Student: Here is the target, a BolA family transcriptional regulator from Pseudomonadota: MNNDKLISEVKELLSKRFNTTRIEIIDDSENHVGHSGNSGGAHLNLEIVSVDFEGLSRVERHKFIYKCLDGFIPVKIHALKVLALSPSEL

And the starting nanobody: QVQLQESGGGLVQPGGSLRLSCAASGSISDDYDMGWYRQAPGKQREPVAISYFFGAAWYAEPVKGRFTISRDNAQNKVYLQMNSLKPEDTAVYYCWLDDEDDYRDSWGQGTQVTVSS

Backbone model:
């Protein structure tokens, strides 16, 4: 499966759910090529900046992001690394 | 690197129960997910149940209501209680751990679960 479409869908969902100023996704799947038992899911690194994260803990931000992506994790997105920031943290 | 040690597999009749255990050791951050995947002969390895670091759990549709994942964070252990087992649950079950600070997820060696009359 081509991950460019997946990344586009993920960005679209995140920007619809959160008032974001930046979303960057790096496809890290090539660094995990050949590990046995991979279900074919992507390994993605996400950096997201949103005013909606202001005052939220790291745990709360992860929880909301994973909820937003519950149609993708863990089957299509096998592993997601998240850096979630508010604008005041930049 | 993290090492994973699984136990609890075996042969069981349909309708029976098994409890899988997995202990994680090594260099682990505070924020890691643990869970179970399975692989039946001729199929791809698939996720079964995942316990996320933020307290939520995910279950694959075929096991919802029958399997329960739980964690002992003090001992870095995860458990899979498997009830009402069906022949379709026959597979090698793999413990899995994903650490926020590691470039690679970690896998156990696998434990065989066979459900047969």
């Amino acid at each position: 499966m081509n991950n460019d479409k997946l990344i586009s869908e993920v960005k679209e969902l995140l920007s619809k759910r959160f008032n974001t100023t930046r979303i960057e996704i790096i496809d890290d799947s090539e660094n995990h090529v050949g590990h046995s038992g991979n279900s074919g899911g992507a390994h993605l690194n996400l950096e997201i900046v949103s005013v909606d994260f202001e005052g939220l803990s790291r745990v709360e931000r992860h929880k909301f992001i994973y909820k937003c992506l519950d149609g993708f994790i863990p089957v299509k997105i096998h592993a997601l690394k998240v850096l979630a920031l508010s604008p005041s943290e930049l | 690197q993290v090492q994973l040690q699984e136990s609890g597999g075996g042969l069981v009749q349909p309708g029976g129960s098994l409890r899988l255990s997995c202990a994680a050791s090594g260099s682990i951050s505070d924020d890691y997910d643990m869970g179970w995947y399975r692989q039946a002969p001729g199929k791809q390895r698939e996720p079964v149940a995942i316990s996320y670091f933020f307290g939520a759990a995910w279950y694959a549709e075929p096991v919802k209501g029958r399997f329960t994942i739980s964690r002992d964070n003090a001992q870095n252990k995860v458990y899979l209680q498997m009830n009402s087992l069906k022949p379709e649950d026959t597979a090698v079950y793999y413990c899995w751990l994903d650490d926020e600070d590691d470039y690679r997820d970690s896998w156990g060696q696998g434990t065989q679960v066979t459900v047969s009359s």

How does it sit?

Tutor: All structures and outcomes here are computed, and none is measured. Numbering runs sequentially along each chain, without an antibody scheme. The binder's CDR2 rests against the target's helical H62, K63 and Y66 and loop residues P74 and V75. CDR1 and CDR3 form salt bridges to target R58 and K81, while framework and CDR3 residues surround target H78.

Student: What do the binder mutations F53Y, D99R and D105T do? F53 touches target H62, D99's backbone hydrogen-bonds to target K81, and D105 bonds to target H78.

Tutor: Computed binding goes down sharply, and no reliable pose emerges. An arginine near the target's K81 may be repelled, but the three effects cannot be separated.

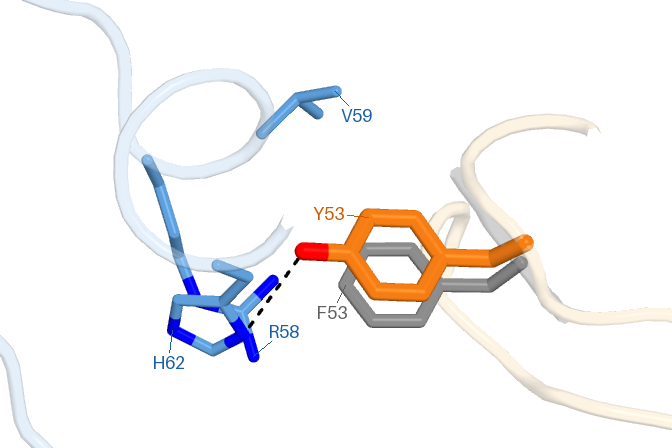
F53Y near target R58, V59 and H62, with the old side chain gray, the new one orange and target residues blue. Here and below, any dashes link polar atoms that lie close in one sampled model; only those that persist from model to model count as bonds in the text.

Student: And F54L, W96R and D102W? F54 lies against target H62, K63 and Y66, W96 against H78, and D102 grazes K81.

Tutor: The design is far less likely to bind, by the model. Its placement is uncertain; losing two aromatic contacts at once is a plausible cause.

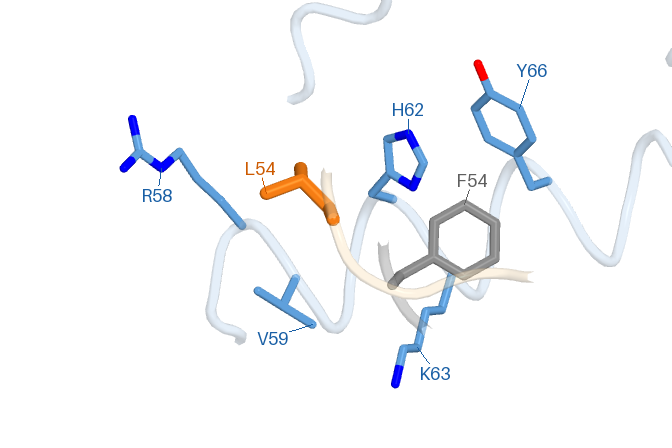
F54L beside target H62, K63 and Y66.

Student: What about W58Y, D101Y and D105E? W58 covers target P74 and V75, D101 has no stable partner, and D105 bonds to target H78.

Tutor: Computed binding goes up, making this the working design. Y58 keeps target P74, and E105 keeps the H78 bond. Y101 now lies against target R58 and hydrogen-bonds to it, which may explain the gain, since aromatic rings pair well with arginine.

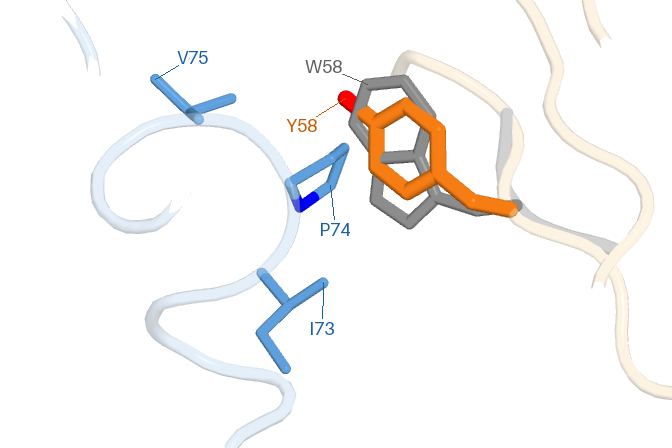
W58Y beside target I73, P74 and V75.

Student: Next come D31E, F54Y and D99L. D31 packs and pairs its charge with target R58; F54 and D99 sit as before.

Tutor: Computed binding goes down. E31 keeps the salt bridge but loses the packing, while Y54 and L99 retain their partners. Such small differences leave the drop largely unexplained.

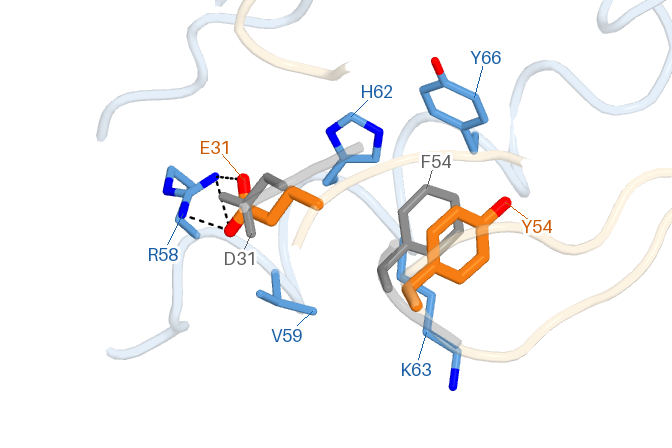
F54Y and D31E near target R58, H62, K63 and Y66.

Student: How about I50V, Y58R and Y101R? The binder's I50 and Y58 touch target P74, and Y101 holds target R58.

Tutor: By the model, binding becomes much less likely, with no dependable pose. The mutations probably thin the nonpolar cover on P74 and set a positive charge against the target's arginine.

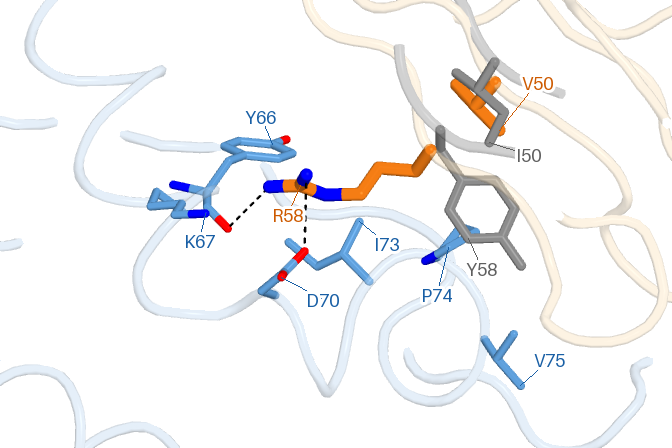
Y58R and I50V near target I73, P74 and V75.

Student: What of G55L and D98L? G55 has no lasting contact, and D98 forms a salt bridge with target K81.

Tutor: This one is more likely to bind, by the model, and becomes the working design. L55 reaches target Y66, D70 and I73, and L98 meets target A79. Binder E100 also trades its salt bridge with target R58 for a backbone bond and gains Y66. New nonpolar packing seems to outweigh the lost charge pairs.

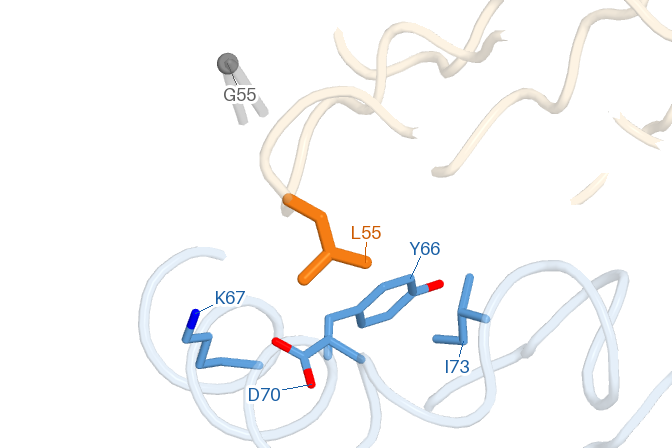
G55L beside target Y66, D70 and I73, with the old binder laid onto the new pose.

Student: Then F54N, Y103S and E105T? F54 now spans target V59, H62, K63 and Y66. Y103 lies on target L80 and K81 and bonds to V82's backbone; E105 bonds to target H43 and H78.

Tutor: Computed binding goes down steeply, and the model cannot settle on a pose. Smaller polar side chains probably cannot fill those spaces or span those distances.

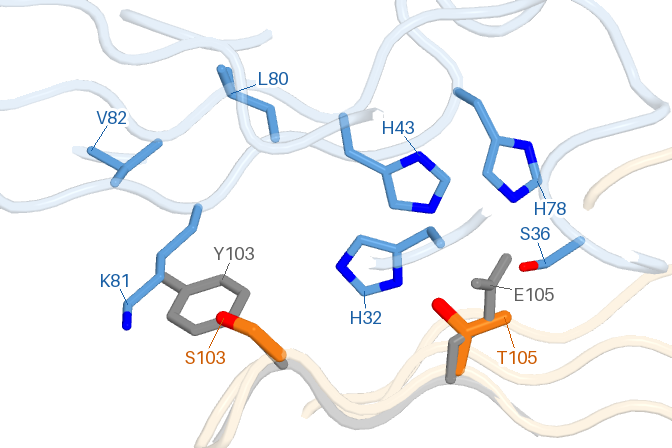
Y103S and E105T near target H43, H78, L80 and K81, with the variant laid onto the earlier pose.

Student: And D31R with Y101I? D31 has its salt bridge to target R58, which Y101 now only brushes.

Tutor: Computed binding stays about level, and the working design stands. R31 puts a like charge near target R58, and I101 has no stable contact. That salt bridge appears dispensable.

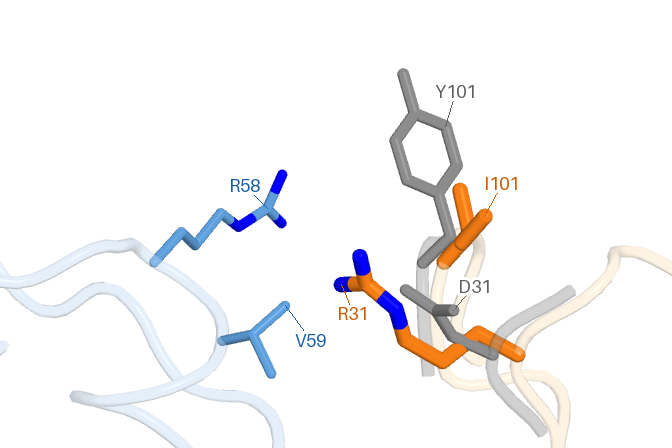
D31R and Y101I near target R58 and V59.

Student: What happens with Y58F, L98M and Y103T? The old residues touch target P74, A79 and the L80–V82 stretch, respectively.

Tutor: There is a large drop in computed binding. F58 and M98 keep their partners, but T103 holds only target K81, and binder E105 loses its bond to target H43. Removing the ring at 103 is the likeliest cause.

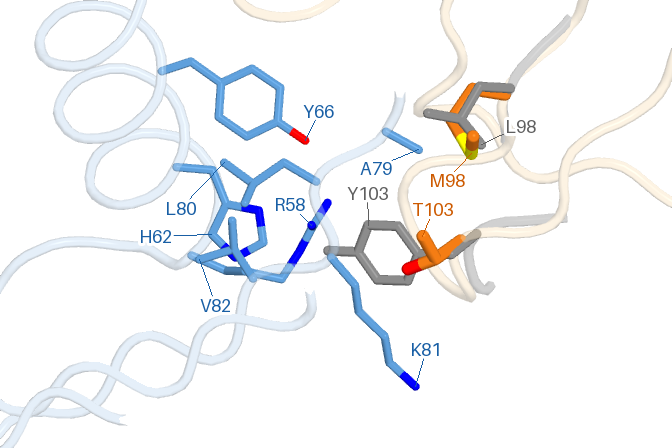
Y103T and L98M near target A79, L80, K81 and V82.

Student: Now F53I, A56D and E100I. F53 skims target V59, A56 has no regular partner, and E100 bonds to target R58 and Y66.

Tutor: Up goes computed binding, giving a new working design. I100 keeps the backbone bond to target R58 and packs against H62, while I53 and D56 make no lasting contacts. Binder F54 and Y101 gain backbone bonds to target K67 and R58, though D31's salt bridge goes. A nonpolar residue may suit this helix face better than glutamate.

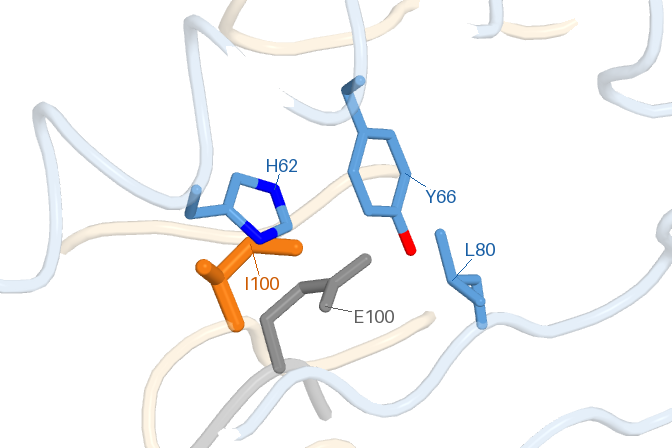
E100I among target H62, Y66 and L80.

Student: What about D33N, Y52R and Y58K? D33 grazes target Y66, Y52 rests on target I73, and Y58 covers target P74 and V75.

Tutor: The model finds it much less likely to bind, even though R52 gains a salt bridge to target D70 and bonds to the nearby backbone. N33 makes only glancing contacts, K58 loses target V75, and binder P47 leaves P74. Burying charges on this nonpolar patch may cost more than the new bonds repay.

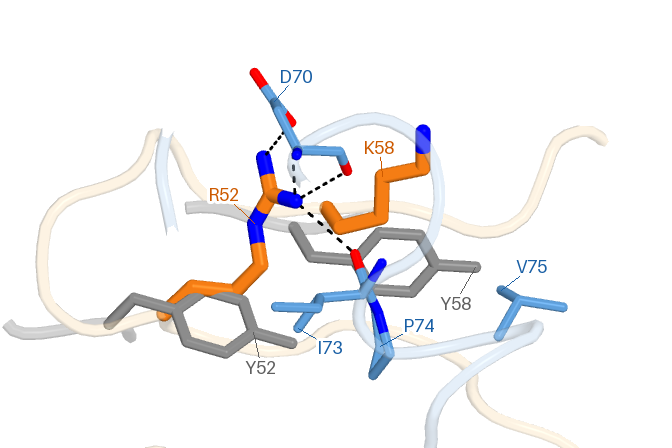
Y52R and Y58K beside target D70, I73, P74 and V75.

Student: And F54Y with Y103Q? F54 touches target V59, H62, K63 and K67; Y103 touches target H62 and L80–V82.

Tutor: Computed binding goes down a long way. Y54 loses target H62 and K67, and Q103 loses H62 and V82, despite bonding to L80's backbone. Reduced packing around H62 could be responsible.

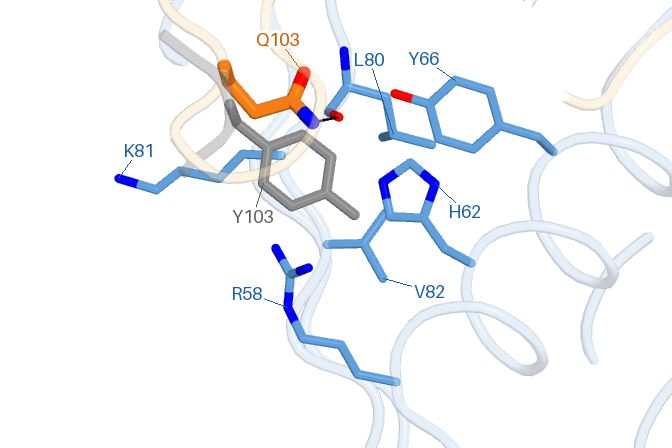
Y103Q near target H62, L80, K81 and V82.

Student: How do D31L, Y52L and D102I fare? D31 and D102 only brush target V59 and R58, respectively, and Y52 lies on target I73.

Tutor: The result is more likely to bind, by the model, and is our working design. L31 packs against target V59, L52 covers both I73 and P74, and I102 has no stable contact. Binder D33 gains a hydrogen bond to target Y66. The leucines seem well matched to their nonpolar partners, though neither is tested alone.

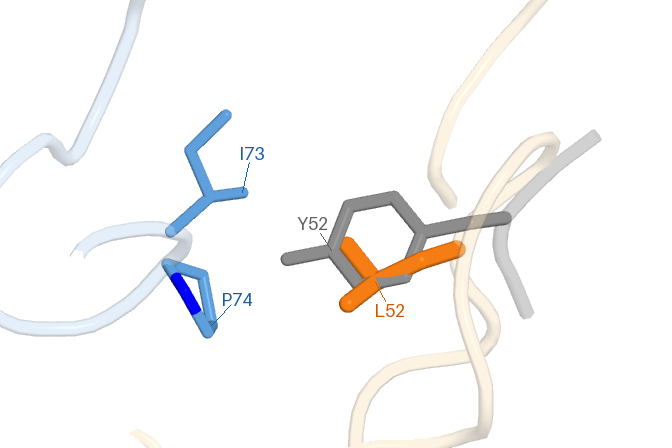
Y52L against target I73 and P74.

Student: What about F54Y, L55D and W96T? F54 and L55 cover the target from V59 to I73, and W96 packs and bonds with target H78.

Tutor: Computed binding goes down heavily. Y54 gains a bond to target H62 but loses V59. D55 and T96 lose their contacts, and binder W107 leaves target H78. Two anchors appear to be gone, and aspartate may also be repelled by target D70.

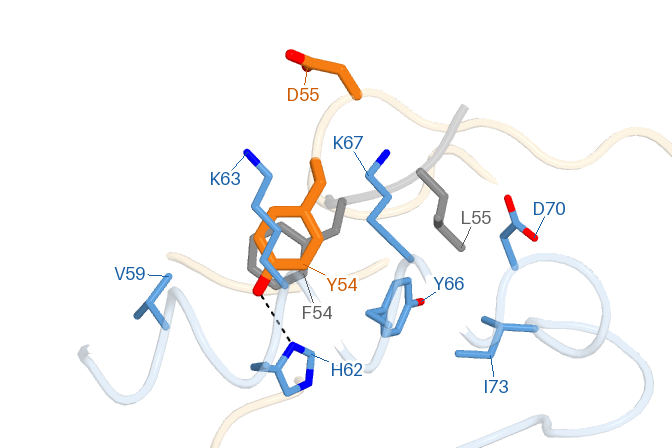
F54Y and L55D along target V59, H62, Y66, D70 and I73.

Student: And L52F, F54Y and Y58G? L52 and Y58 share the target's I73–V75 patch, with F54 on the helix.

Tutor: Binding is far less likely, by the model, and no trustworthy pose appears. Glycine presumably uncovers target P74 and V75, and the larger F52 may crowd the site.

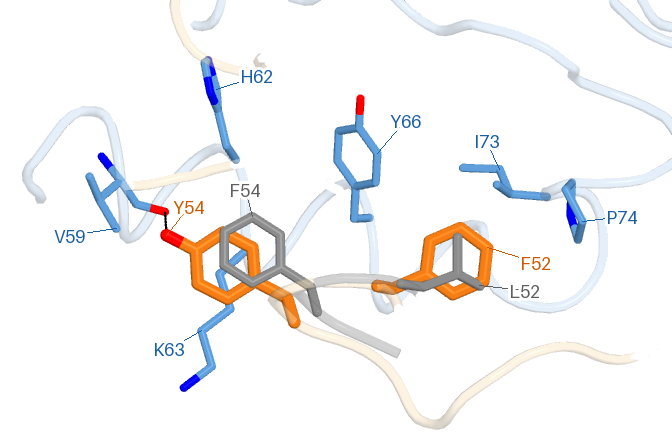
F54Y and L52F near target H62, Y66, I73 and P74.

Student: What of L31S, I100V and Y101W? L31 touches target V59, I100 target H62 and Y66, and Y101 target R58 and V59.

Tutor: Computed binding goes down. S31 loses its contact, V100 scarcely reaches its partners, and W101 adds target H62 but loses the backbone bond to R58. The shorter side chains probably leave gaps.

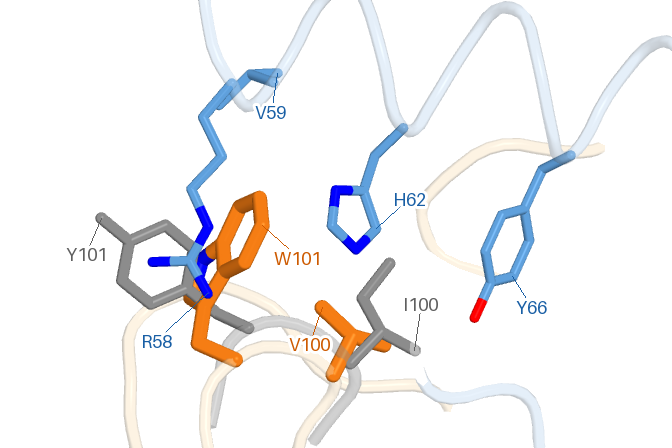
Y101W and I100V near target R58, V59, H62 and Y66.

Student: Which design is best overall?

Tutor: The one that adds D31L, Y52L and D102I. It has a confident predicted interface and is far more likely to bind than the start, by the model: QVQLQESGGGLVQPGGSLRLSCAASGSISDLYDMGWYRQAPGKQREPVAISLIFLDAYYAEPVKGRFTISRDNAQNKVYLQMNSLKPEDTAVYYCWLLDIYIYRESWGQGTQVTVSS

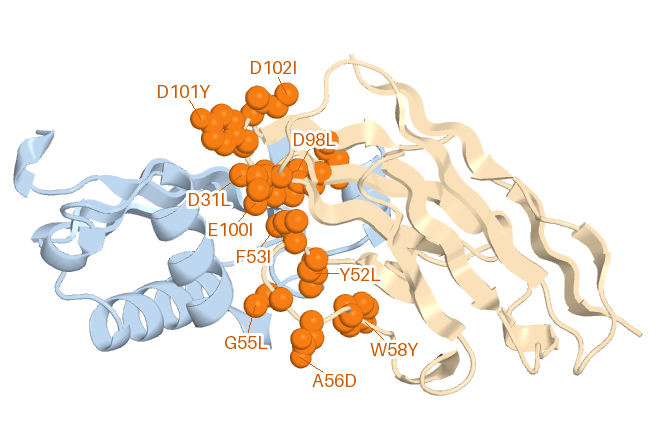
The final complex, with the target pale blue, the binder pale orange and side chains that differ from the start as orange spheres.

Student: So what does this target want?

Tutor: The predictions favor broad nonpolar cover. Binder L31, F54, L55, I100 and Y101 line the target's R58–D70 helix. I50, L52 and Y58 cover its I73–V75 patch, and L98 and Y103 lie along its A79–K81 strand. Target H78 takes aromatic packing and hydrogen bonds from binder Y37 and W96, more packing from W107, and a bond from E105.

They disfavor charges at binder positions 52, 55 and 58, and smaller residues at 54, 96 and 103. Every design with F54Y also fares worse, while the starting salt bridges appear expendable. Since mutations always come in groups, each single-position preference remains an inference.